# Substitutions in an antibody Fv against a fungal rhodanese domain protein

The starting design is an antibody Fv modelled against a rhodanese domain-containing protein from Sordariomycetes. All structures and binding effects here are computed, not measured.

Target: MATIGSLERVSAASLSQILLGAKERAASGDPTIAIIDVRDDDYIGGHIKGSVNVPSRTLDAMLPTLVRQLQDKETVVFHCALSQQRGPAAALRYIREKEAVERAAAEKKEAAAGADGVDQEGGGGGGGGGGGDGKVQKVVVLDRGFVGWQEVYGTDERLTEGYRKELWEDGYQG

Starting Fv: VH: QVQLVQSGAEVAKPGTSVKLSCKASGYSSFNYYYQWVKQRPGQGLEWIGTIDAGRDLGGYAQKFQGKATLTADKSSKTVYMHLSSLASEDSAVYYCARDSEDDRSGMAYWGQGTSVTVSS VL: DIVMTQSHLSMSTSLGDPVSITCKASQDIGGDVAWYQQKPGQSPRRLIYSASNRAIGVPDRFTGSGAGTDFTFTISSVQAEDLAVYYCQQDYSSPFTFGGGTKLEIK

Co-folded model of the target and the binder:
Amino acid sequence: MATIGSLERVSAASLSQILLGAKERAASGDPTIAIIDVRDDDYIGGHIKGSVNVPSRTLDAMLPTLVRQLQDKETVVFHCALSQQRGPAAALRYIREKEAVERAAAEKKEAAAGADGVDQEGGGGGGGGGGGDGKVQKVVVLDRGFVGWQEVYGTDERLTEGYRKELWEDGYQG
Amino acid sequence: QVQLVQSGAEVAKPGTSVKLSCKASGYSSFNYYYQWVKQRPGQGLEWIGTIDAGRDLGGYAQKFQGKATLTADKSSKTVYMHLSSLASEDSAVYYCARDSEDDRSGMAYWGQGTSVTVSS
Amino acid sequence: DIVMTQSHLSMSTSLGDPVSITCKASQDIGGDVAWYQQKPGQSPRRLIYSASNRAIGVPDRFTGSGAGTDFTFTISSVQAEDLAVYYCQQDYSSPFTFGGGTKLEIK
Repeated sequence: MATIGSLERVSAASLSQILLGAKERAASGDPTIAIIDVRDDDYIGGHIKGSVNVPSRTLDAMLPTLVRQLQDKETVVFHCALSQQRGPAAALRYIREKEAVERAAAEKKEAAAGADGVDQEGGGGGGGGGGGDGKVQKVVVLDRGFVGWQEVYGTDERLTEGYRKELWEDGYQG
Repeated sequence: QVQLVQSGAEVAKPGTSVKLSCKASGYSSFNYYYQWVKQRPGQGLEWIGTIDAGRDLGGYAQKFQGKATLTADKSSKTVYMHLSSLASEDSAVYYCARDSEDDRSGMAYWGQGTSVTVSS
Repeated sequence: DIVMTQSHLSMSTSLGDPVSITCKASQDIGGDVAWYQQKPGQSPRRLIYSASNRAIGVPDRFTGSGAGTDFTFTISSVQAEDLAVYYCQQDYSSPFTFGGGTKLEIK
């Protein structure tokens, strides 16, 4: 069972390198990373370029849709302003919803395969040498959230969109 | 001023589906959250779900998962609600509403409502 | 889901008198409550947001108060056009649930 304490965190520096590397590979395929910003009324002063704001107050209603829309991403990054409460909670909720969806799909596949006697079909799905369906999606939290991000990358237009430097000059007033 | 104009009344048979529309007009961006509310005759308001119209990203109360599907069309500034597998309890007035630009509240502007009648 | 409870289905008052309508949340929701007025045959109209802020164009006689779990909506001097059903709604966490409504009647 995933817990708050078991959630993986990534630094702003590491995330920036992933995003810059993904842009260099754009001609080779679709982006494999999604960034979900769960700030609510504090969604101001900019955001990570390419991120999607899903206010934490809407999250429970949005989770089934998010799991479905993001299912092909290799990595999903959650964050809020500081990534101390809402970001980690969102990541955990997403993981639990994804597990529920996967469990329901496995049960439906087993039922379609027939009666008790268990069809091995799903378990042995490595026949074509394709490991894609077996990949575990990484769900991580951006350490220090947008506040930490903007301290370093706020003015970098390759990485940050809508930045309002004047809002951050006197520090975060969260 | 924002106006939300909803599609006309619907009469449908059980087991069929309907698609309701809610067109936004005015000077504001279409990139807001639009919400849908159900009201059965003589009863209170019931929240159905919300859609981020800018991203065509919808979310639903558990009761309406699988019953309602919200979509958005930026070019026409219209949000839609599809109701499937209609039954008598789906007979109601359905409202769309939008957030305000300047506050946290979810339903500053309301459409006029669309009546759906499911009759056998 | 957060349950919003309006304990009175209806309330009677006289023109010019004050009236207060209450709403209780099943958990602490801070100040994340809105109040709506629905007159017969009309769409709801938002009167109060964030527990105590009047929406633009709403007369001063309408006020809201409360925090945490207990919220109150007050009409300081009821007028004939205030005959309506009043709903509270929380916007703290989806689903954004409504109270059952309180119908205001004039004696």

Numbering is sequential along each chain. The Fv sits on the target's helical stretch from Arg57 to Leu66 and the loop before it, mainly through CDR-H2 and CDR-L3. Heavy-chain Tyr33 in CDR-H1 rests against target Pro55, and heavy-chain framework residues Trp47 and Tyr60 meet target Ala61. Each variant is made from, and compared with, the best design so far, called the template.

## Light-chain Ser94Thr and Phe96His

In CDR-L3, Ser94 hydrogen-bonds to the backbone of target Arg57, Thr58 and Ala61, while Phe96 lies against Arg57 and Thr58. The pair's predicted affinity trails the template's by a wide margin. No reliable pose emerges; an extra methyl in a snug site or a more polar ring could be responsible.

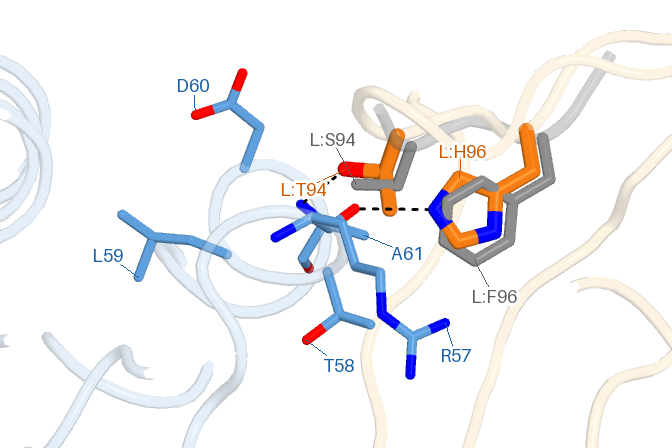
Light-chain Ser94Thr and Phe96His near target Arg57, Thr58 and Ala61, with old side chains gray, new ones orange and target residues blue. Throughout, dashed lines are the polar contacts of just the one model drawn; some don't hold up in repeat predictions, and the text doesn't count them.

## Heavy-chain Asp52Lys and Gly59Ile, light-chain Ser93Lys

Asp52 grazes target Asn53 and Met62, Gly59 grazes Ala61 and Met62, and Ser93 grazes Arg57 and Asp60. Under these substitutions, predicted binding is much worse. The Fv cannot be placed with confidence, and added charge and added bulk are both suspects.

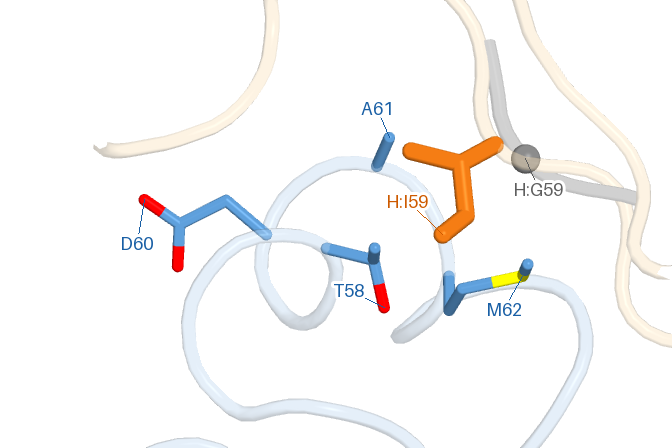
Heavy-chain Gly59Ile laid onto the template's pose, near target Ala61 and Met62.

## Heavy-chain Tyr33Arg, Asp56Ile and Gly59Leu

Tyr33 contacts target Pro55, Asp56 just reaches Gln69, and Gly59 skims Ala61 and Met62. With all three replaced, the complex is predicted to form far less readily. Its arrangement is uncertain, and no single substitution can be blamed.

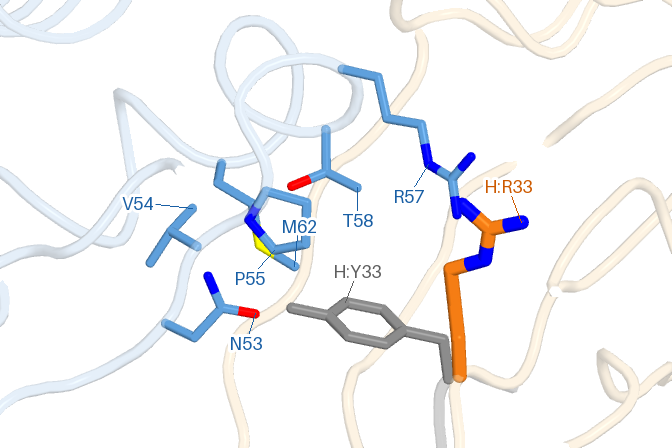
Heavy-chain Tyr33Arg overlaid on the template's pose, near target Asn53, Pro55 and Thr58.

## Heavy-chain Thr50Asn

Thr50 in CDR-H2 only brushes target Met62. The computed verdict is a severely impaired binder. There is no dependable pose, but a polar amide plausibly sits poorly beside a greasy methionine.

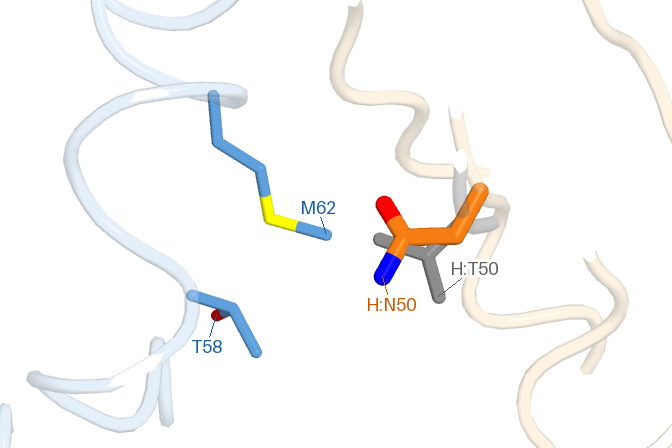
Heavy-chain Thr50Asn near target Thr58 and Met62.

## Heavy-chain Arg55Val, Asp56Asn and Gly59Trp

Arg55 leans on target Val52, while Asp56 lightly meets Gln69 and Gly59 lightly meets Ala61 and Met62. This variant's predicted affinity falls far short of the template's. No convincing complex appears, perhaps through lost Val52 contact or crowding at position 59.

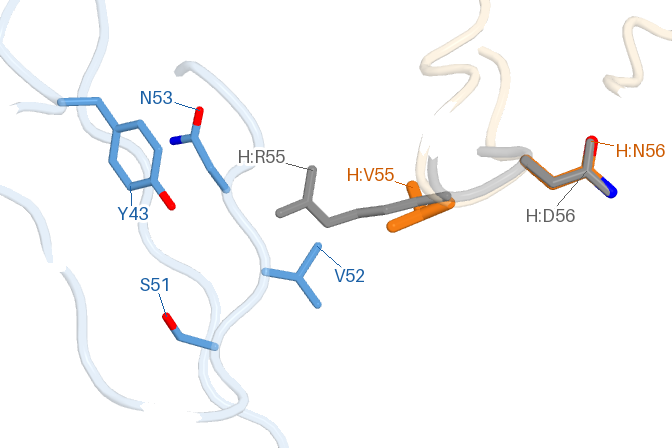
Heavy-chain Arg55Val and Asp56Asn laid onto the template's pose, near target Val52 and Asn53.

## Heavy-chain Tyr33Met

The Tyr33 ring rests against target Pro55. Under Tyr33Met, predicted binding is essentially unaffected. Methionine gives up Pro55 and only skims Thr58 and Met62, suggesting that the ring contributes little in this template. Tyr33 stays.

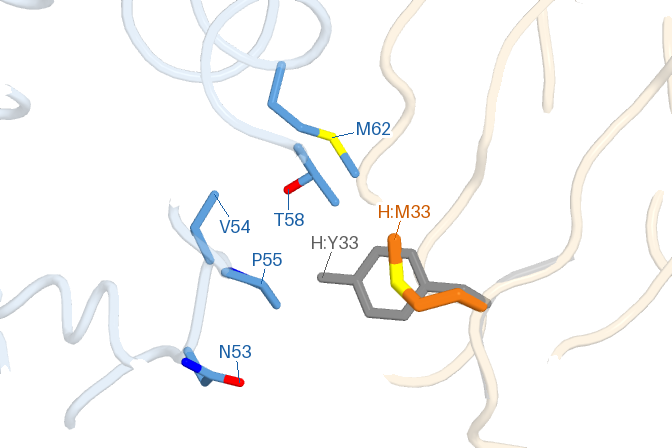
Heavy-chain Tyr33Met near target Pro55, Thr58 and Met62.

## Heavy-chain Leu57Tyr, light-chain Ser94Asn

Leu57 in CDR-H2 contacts target Met62, Thr65 and Leu66, and Ser94 bonds to the helix backbone. Upon this double substitution, the modelled complex forms much less readily. Its geometry is unresolved; asparagine may be too large for the serine's site, though tyrosine could also contribute.

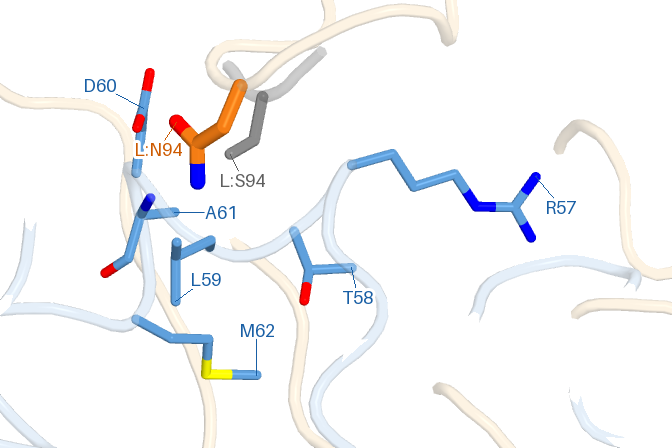
Light-chain Ser94Asn overlaid on the template's pose, near target Arg57, Thr58 and Ala61.

## Heavy-chain Gly58Trp

The Gly58 backbone hydrogen-bonds to target Thr65. Here the prediction is a badly impaired binder. No trustworthy pose results, possibly because an indole cannot fit where the loop runs so close to the helix.

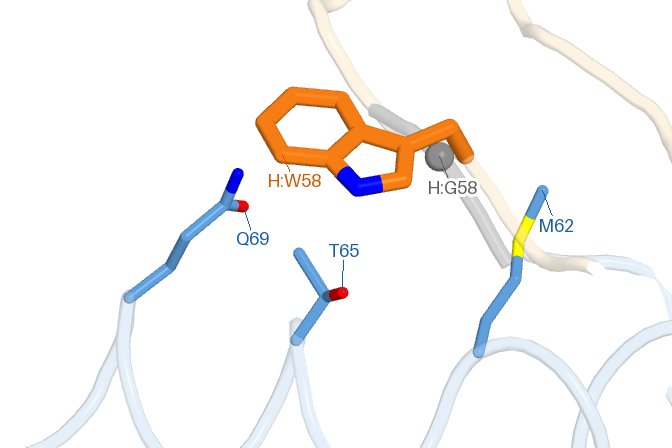
Heavy-chain Gly58Trp near target Met62, Thr65 and Gln69.

## Heavy-chain Leu57Trp

Leu57 lies against target Met62, Thr65 and Leu66. The predicted affinity conferred by Leu57Trp exceeds the template's. Tryptophan keeps Thr65 and Leu66 and reaches Val52 and Gln69, probably covering this largely nonpolar patch more fully. Hydrogen bonds also appear from heavy-chain Tyr33 to the target Asn53 backbone and from light-chain Ser93 to target Asp60. This variant becomes the template.

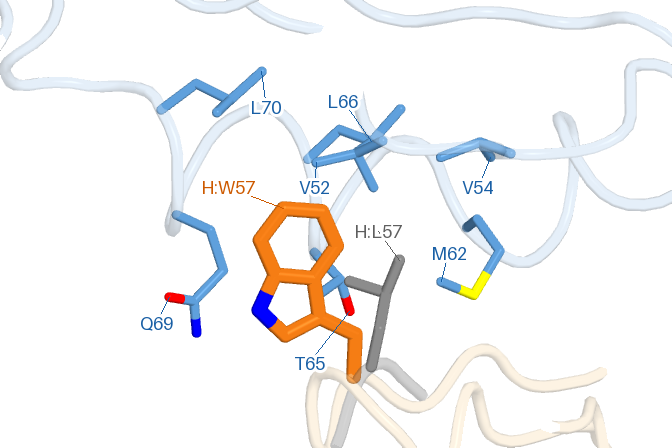
Heavy-chain Leu57Trp among target Val52, Thr65, Leu66 and Gln69.

## Heavy-chain Tyr33Met with Trp57 in place

Tyr33 now bonds to the target Asn53 backbone as well as touching Pro55. Under Tyr33Met, predicted binding is far worse. The pose shifts, methionine lands on target Ala61, and the light-chain Ser93 bond disappears. Since this substitution was neutral earlier, the tyrosine seems to matter specifically for the pose adopted with Trp57.

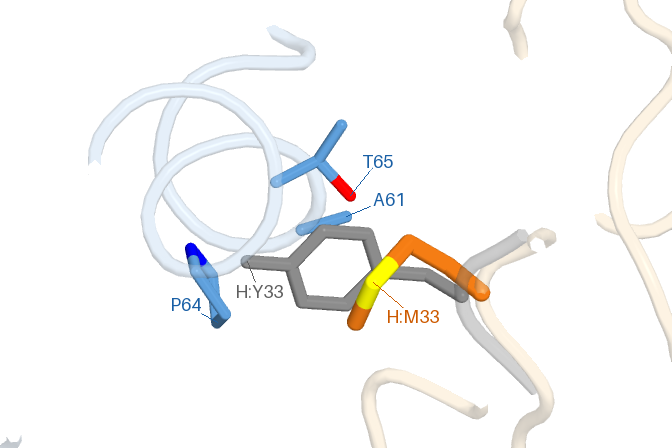
Heavy-chain Tyr33Met near target Ala61, Pro64 and Thr65, with the old binder laid onto the new pose.

## Heavy-chain Trp57Asn and Arg104Met

Trp57 covers the patch around target Leu66, while Arg104 in CDR-H3 contacts Tyr43 and makes a backbone hydrogen bond with Arg57. With both replaced, the complex is expected to form far less readily. The Fv has no well-defined placement. Losing the indole is a plausible cause, though it is not tested alone.

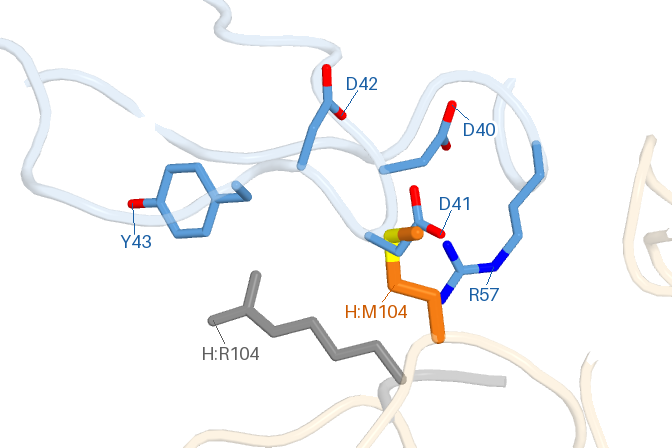
Heavy-chain Arg104Met overlaid on the template's pose, near target Asp41, Tyr43 and Arg57.

## Heavy-chain Gly59Phe

Gly59 makes only glancing contact with target Ala61 and Met62. The computed verdict is an impaired binder. Phenylalanine engages Thr58, Ala61 and Met62, but heavy-chain Tyr33 loses target Asn53 and Pro55, and heavy-chain Trp47 loses Ala61. The ring apparently acts as a wedge, which fits the poor predictions for every other variant that enlarges this position.

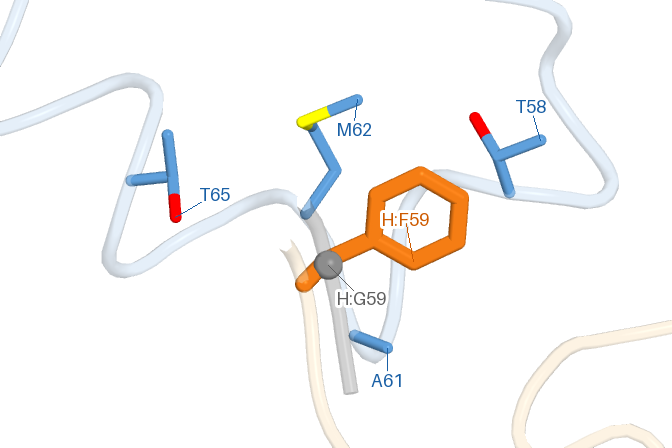
Heavy-chain Gly59Phe against target Thr58, Ala61 and Met62.

## Light-chain Ser94Ala

Ser94 bonds to the backbone of target Arg57, Thr58 and Ala61. The predicted affinity with alanine roughly equals the template's. The hydroxyl's bonds vanish, but the backbone-to-backbone bond with Arg57 and the Thr58 contact survive, so small size may count for more than the hydroxyl. Ser94 stays.

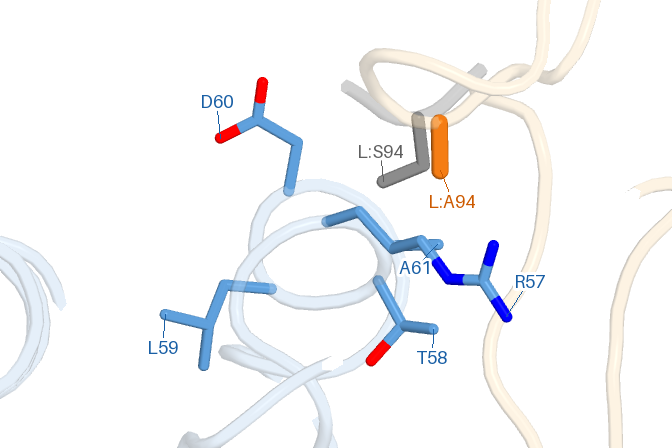
Light-chain Ser94Ala near target Arg57, Thr58 and Ala61.

## Heavy-chain Tyr33Leu and Arg104Tyr, light-chain Phe96Thr

Tyr33 engages target Asn53 and Pro55, Arg104 meets Tyr43 and Arg57, and Phe96 lies against Arg57 and Thr58. Under these substitutions, predicted binding is much worse. No credible pose is found, perhaps because two interface rings are removed at once.

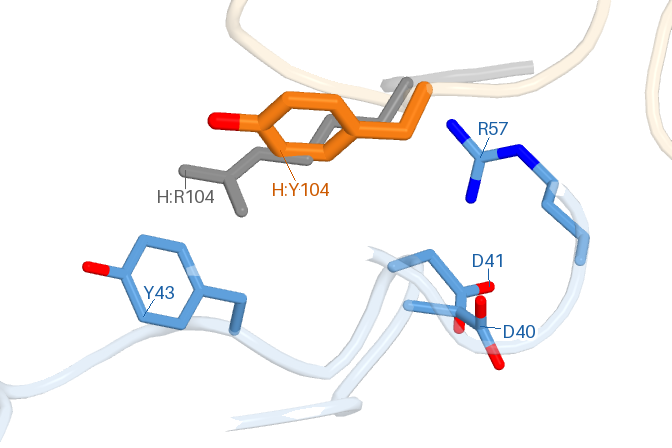
Heavy-chain Arg104Tyr laid onto the template's pose, near target Asp41, Tyr43 and Arg57.

## Heavy-chain Arg104Tyr

Arg104, which contacts target Tyr43 and Arg57, is now replaced alone. The modelled complex forms about as readily. Tyrosine settles against target Asp41 instead, and the light-chain Ser93 bond to Asp60 is lost. This tolerance points to the other two substitutions as the previous variant's likely problem. Arg104 stays.

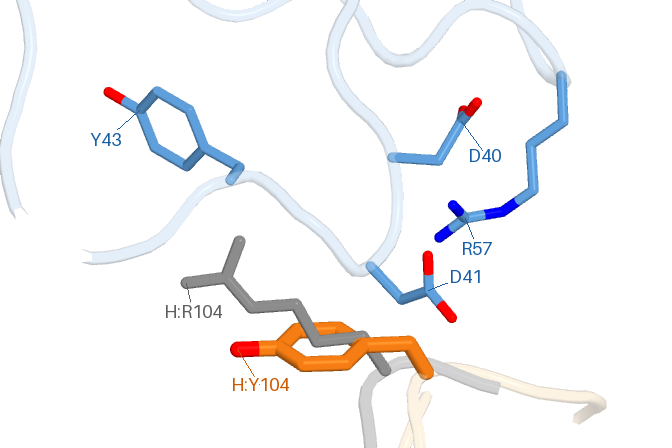
Heavy-chain Arg104Tyr near target Asp41, Tyr43 and Arg57.

## Heavy-chain Thr50Leu, light-chain Tyr92Asp

Thr50 brushes target Met62, and Tyr92 brushes target Arg57. The prediction is an improved binder. Leucine nestles against Thr58 and Met62, while aspartate remains marginal to Arg57. The hydrogen bonds from heavy-chain Tyr33 and light-chain Ser93 drop out, so neither appears essential. Nonpolar packing would fit the earlier asparagine result, but aspartate's attraction to the arginine may also help. Both substitutions enter the template.

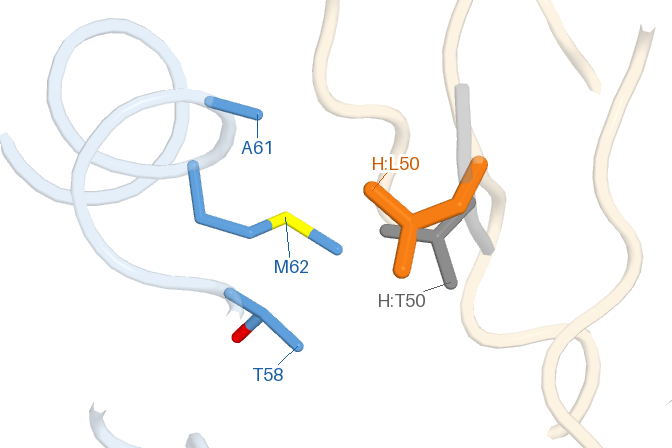
Heavy-chain Thr50Leu beside target Thr58, Ala61 and Met62.

## Heavy-chain Asp52Leu and Gly58Pro, light-chain Asp91Arg

Asp52 grazes target Met62, Gly58 bonds through its backbone to Thr65, and Asp91 grazes Arg57. This variant's predicted affinity exceeds the template's. Leu52 skims target Val52 and Asn53, Pro58 keeps the Thr65 bond, and Arg91 gains a backbone hydrogen bond with Arg57. Heavy-chain Tyr33 regains its Asn53 bond, and heavy-chain Trp57 reaches target Leu70 at the expense of Met62.

Proline may stiffen the loop, and leucine removes a charge near nonpolar surface, but neither is tested alone. The predicted gain comes despite like charges meeting: light-chain Arg91 near target Arg57, and heavy-chain Asp103 near target Asp41. All three substitutions are kept.

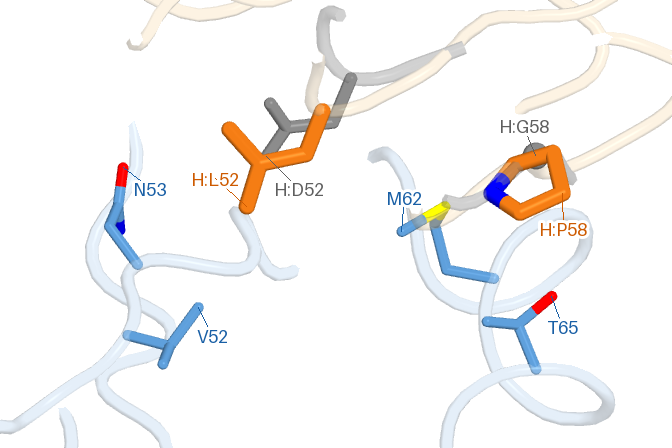
Heavy-chain Gly58Pro and Asp52Leu near target Val52, Asn53, Met62 and Thr65.

## The final design

The best design overall carries heavy-chain Thr50Leu, Asp52Leu, Leu57Trp and Gly58Pro with light-chain Asp91Arg and Tyr92Asp. It is predicted to bind far better than the start, with a confidently modelled interface.

Final Fv: VH: QVQLVQSGAEVAKPGTSVKLSCKASGYSSFNYYYQWVKQRPGQGLEWIGLILAGRDWPGYAQKFQGKATLTADKSSKTVYMHLSSLASEDSAVYYCARDSEDDRSGMAYWGQGTSVTVSS VL: DIVMTQSHLSMSTSLGDPVSITCKASQDIGGDVAWYQQKPGQSPRRLIYSASNRAIGVPDRFTGSGAGTDFTFTISSVQAEDLAVYYCQQRDSSPFTFGGGTKLEIK

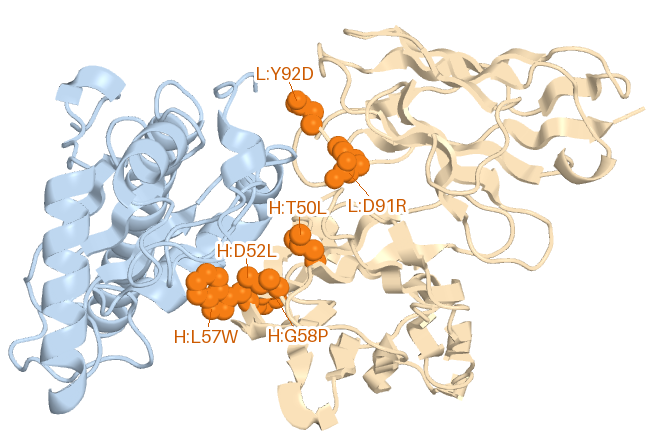
The final complex, with the target pale blue, the Fv pale orange and side chains that differ from the start as orange spheres.

## What this target wants from a binder

The predictions favor nonpolar coverage from CDR-H2. The clearest case is tryptophan at heavy-chain 57, which finally spans target Ile36, Val52, Thr65, Leu66, Gln69 and Leu70. Leucine at heavy-chain 50 appears to suit target Thr58 and Met62, and glycine or proline at 58 preserves the backbone bond to Thr65. Alongside Trp57, heavy-chain 33 does best as tyrosine, facing target Asn53 and Pro55.

Around target Arg57 and Thr58, the models favor serine or alanine at light-chain 94 and probably phenylalanine at 96, although the latter is never changed alone. Light-chain Asp32 forms a salt bridge with Arg57 in the final model. Heavy-chain 104 is more forgiving, accepting arginine or tyrosine.

The predictions argue against asparagine at heavy-chain 50, tryptophan at 58, bulk at 59 and, more tentatively, larger side chains at light-chain 94. Added size seems to pay only where it does not displace neighboring contacts.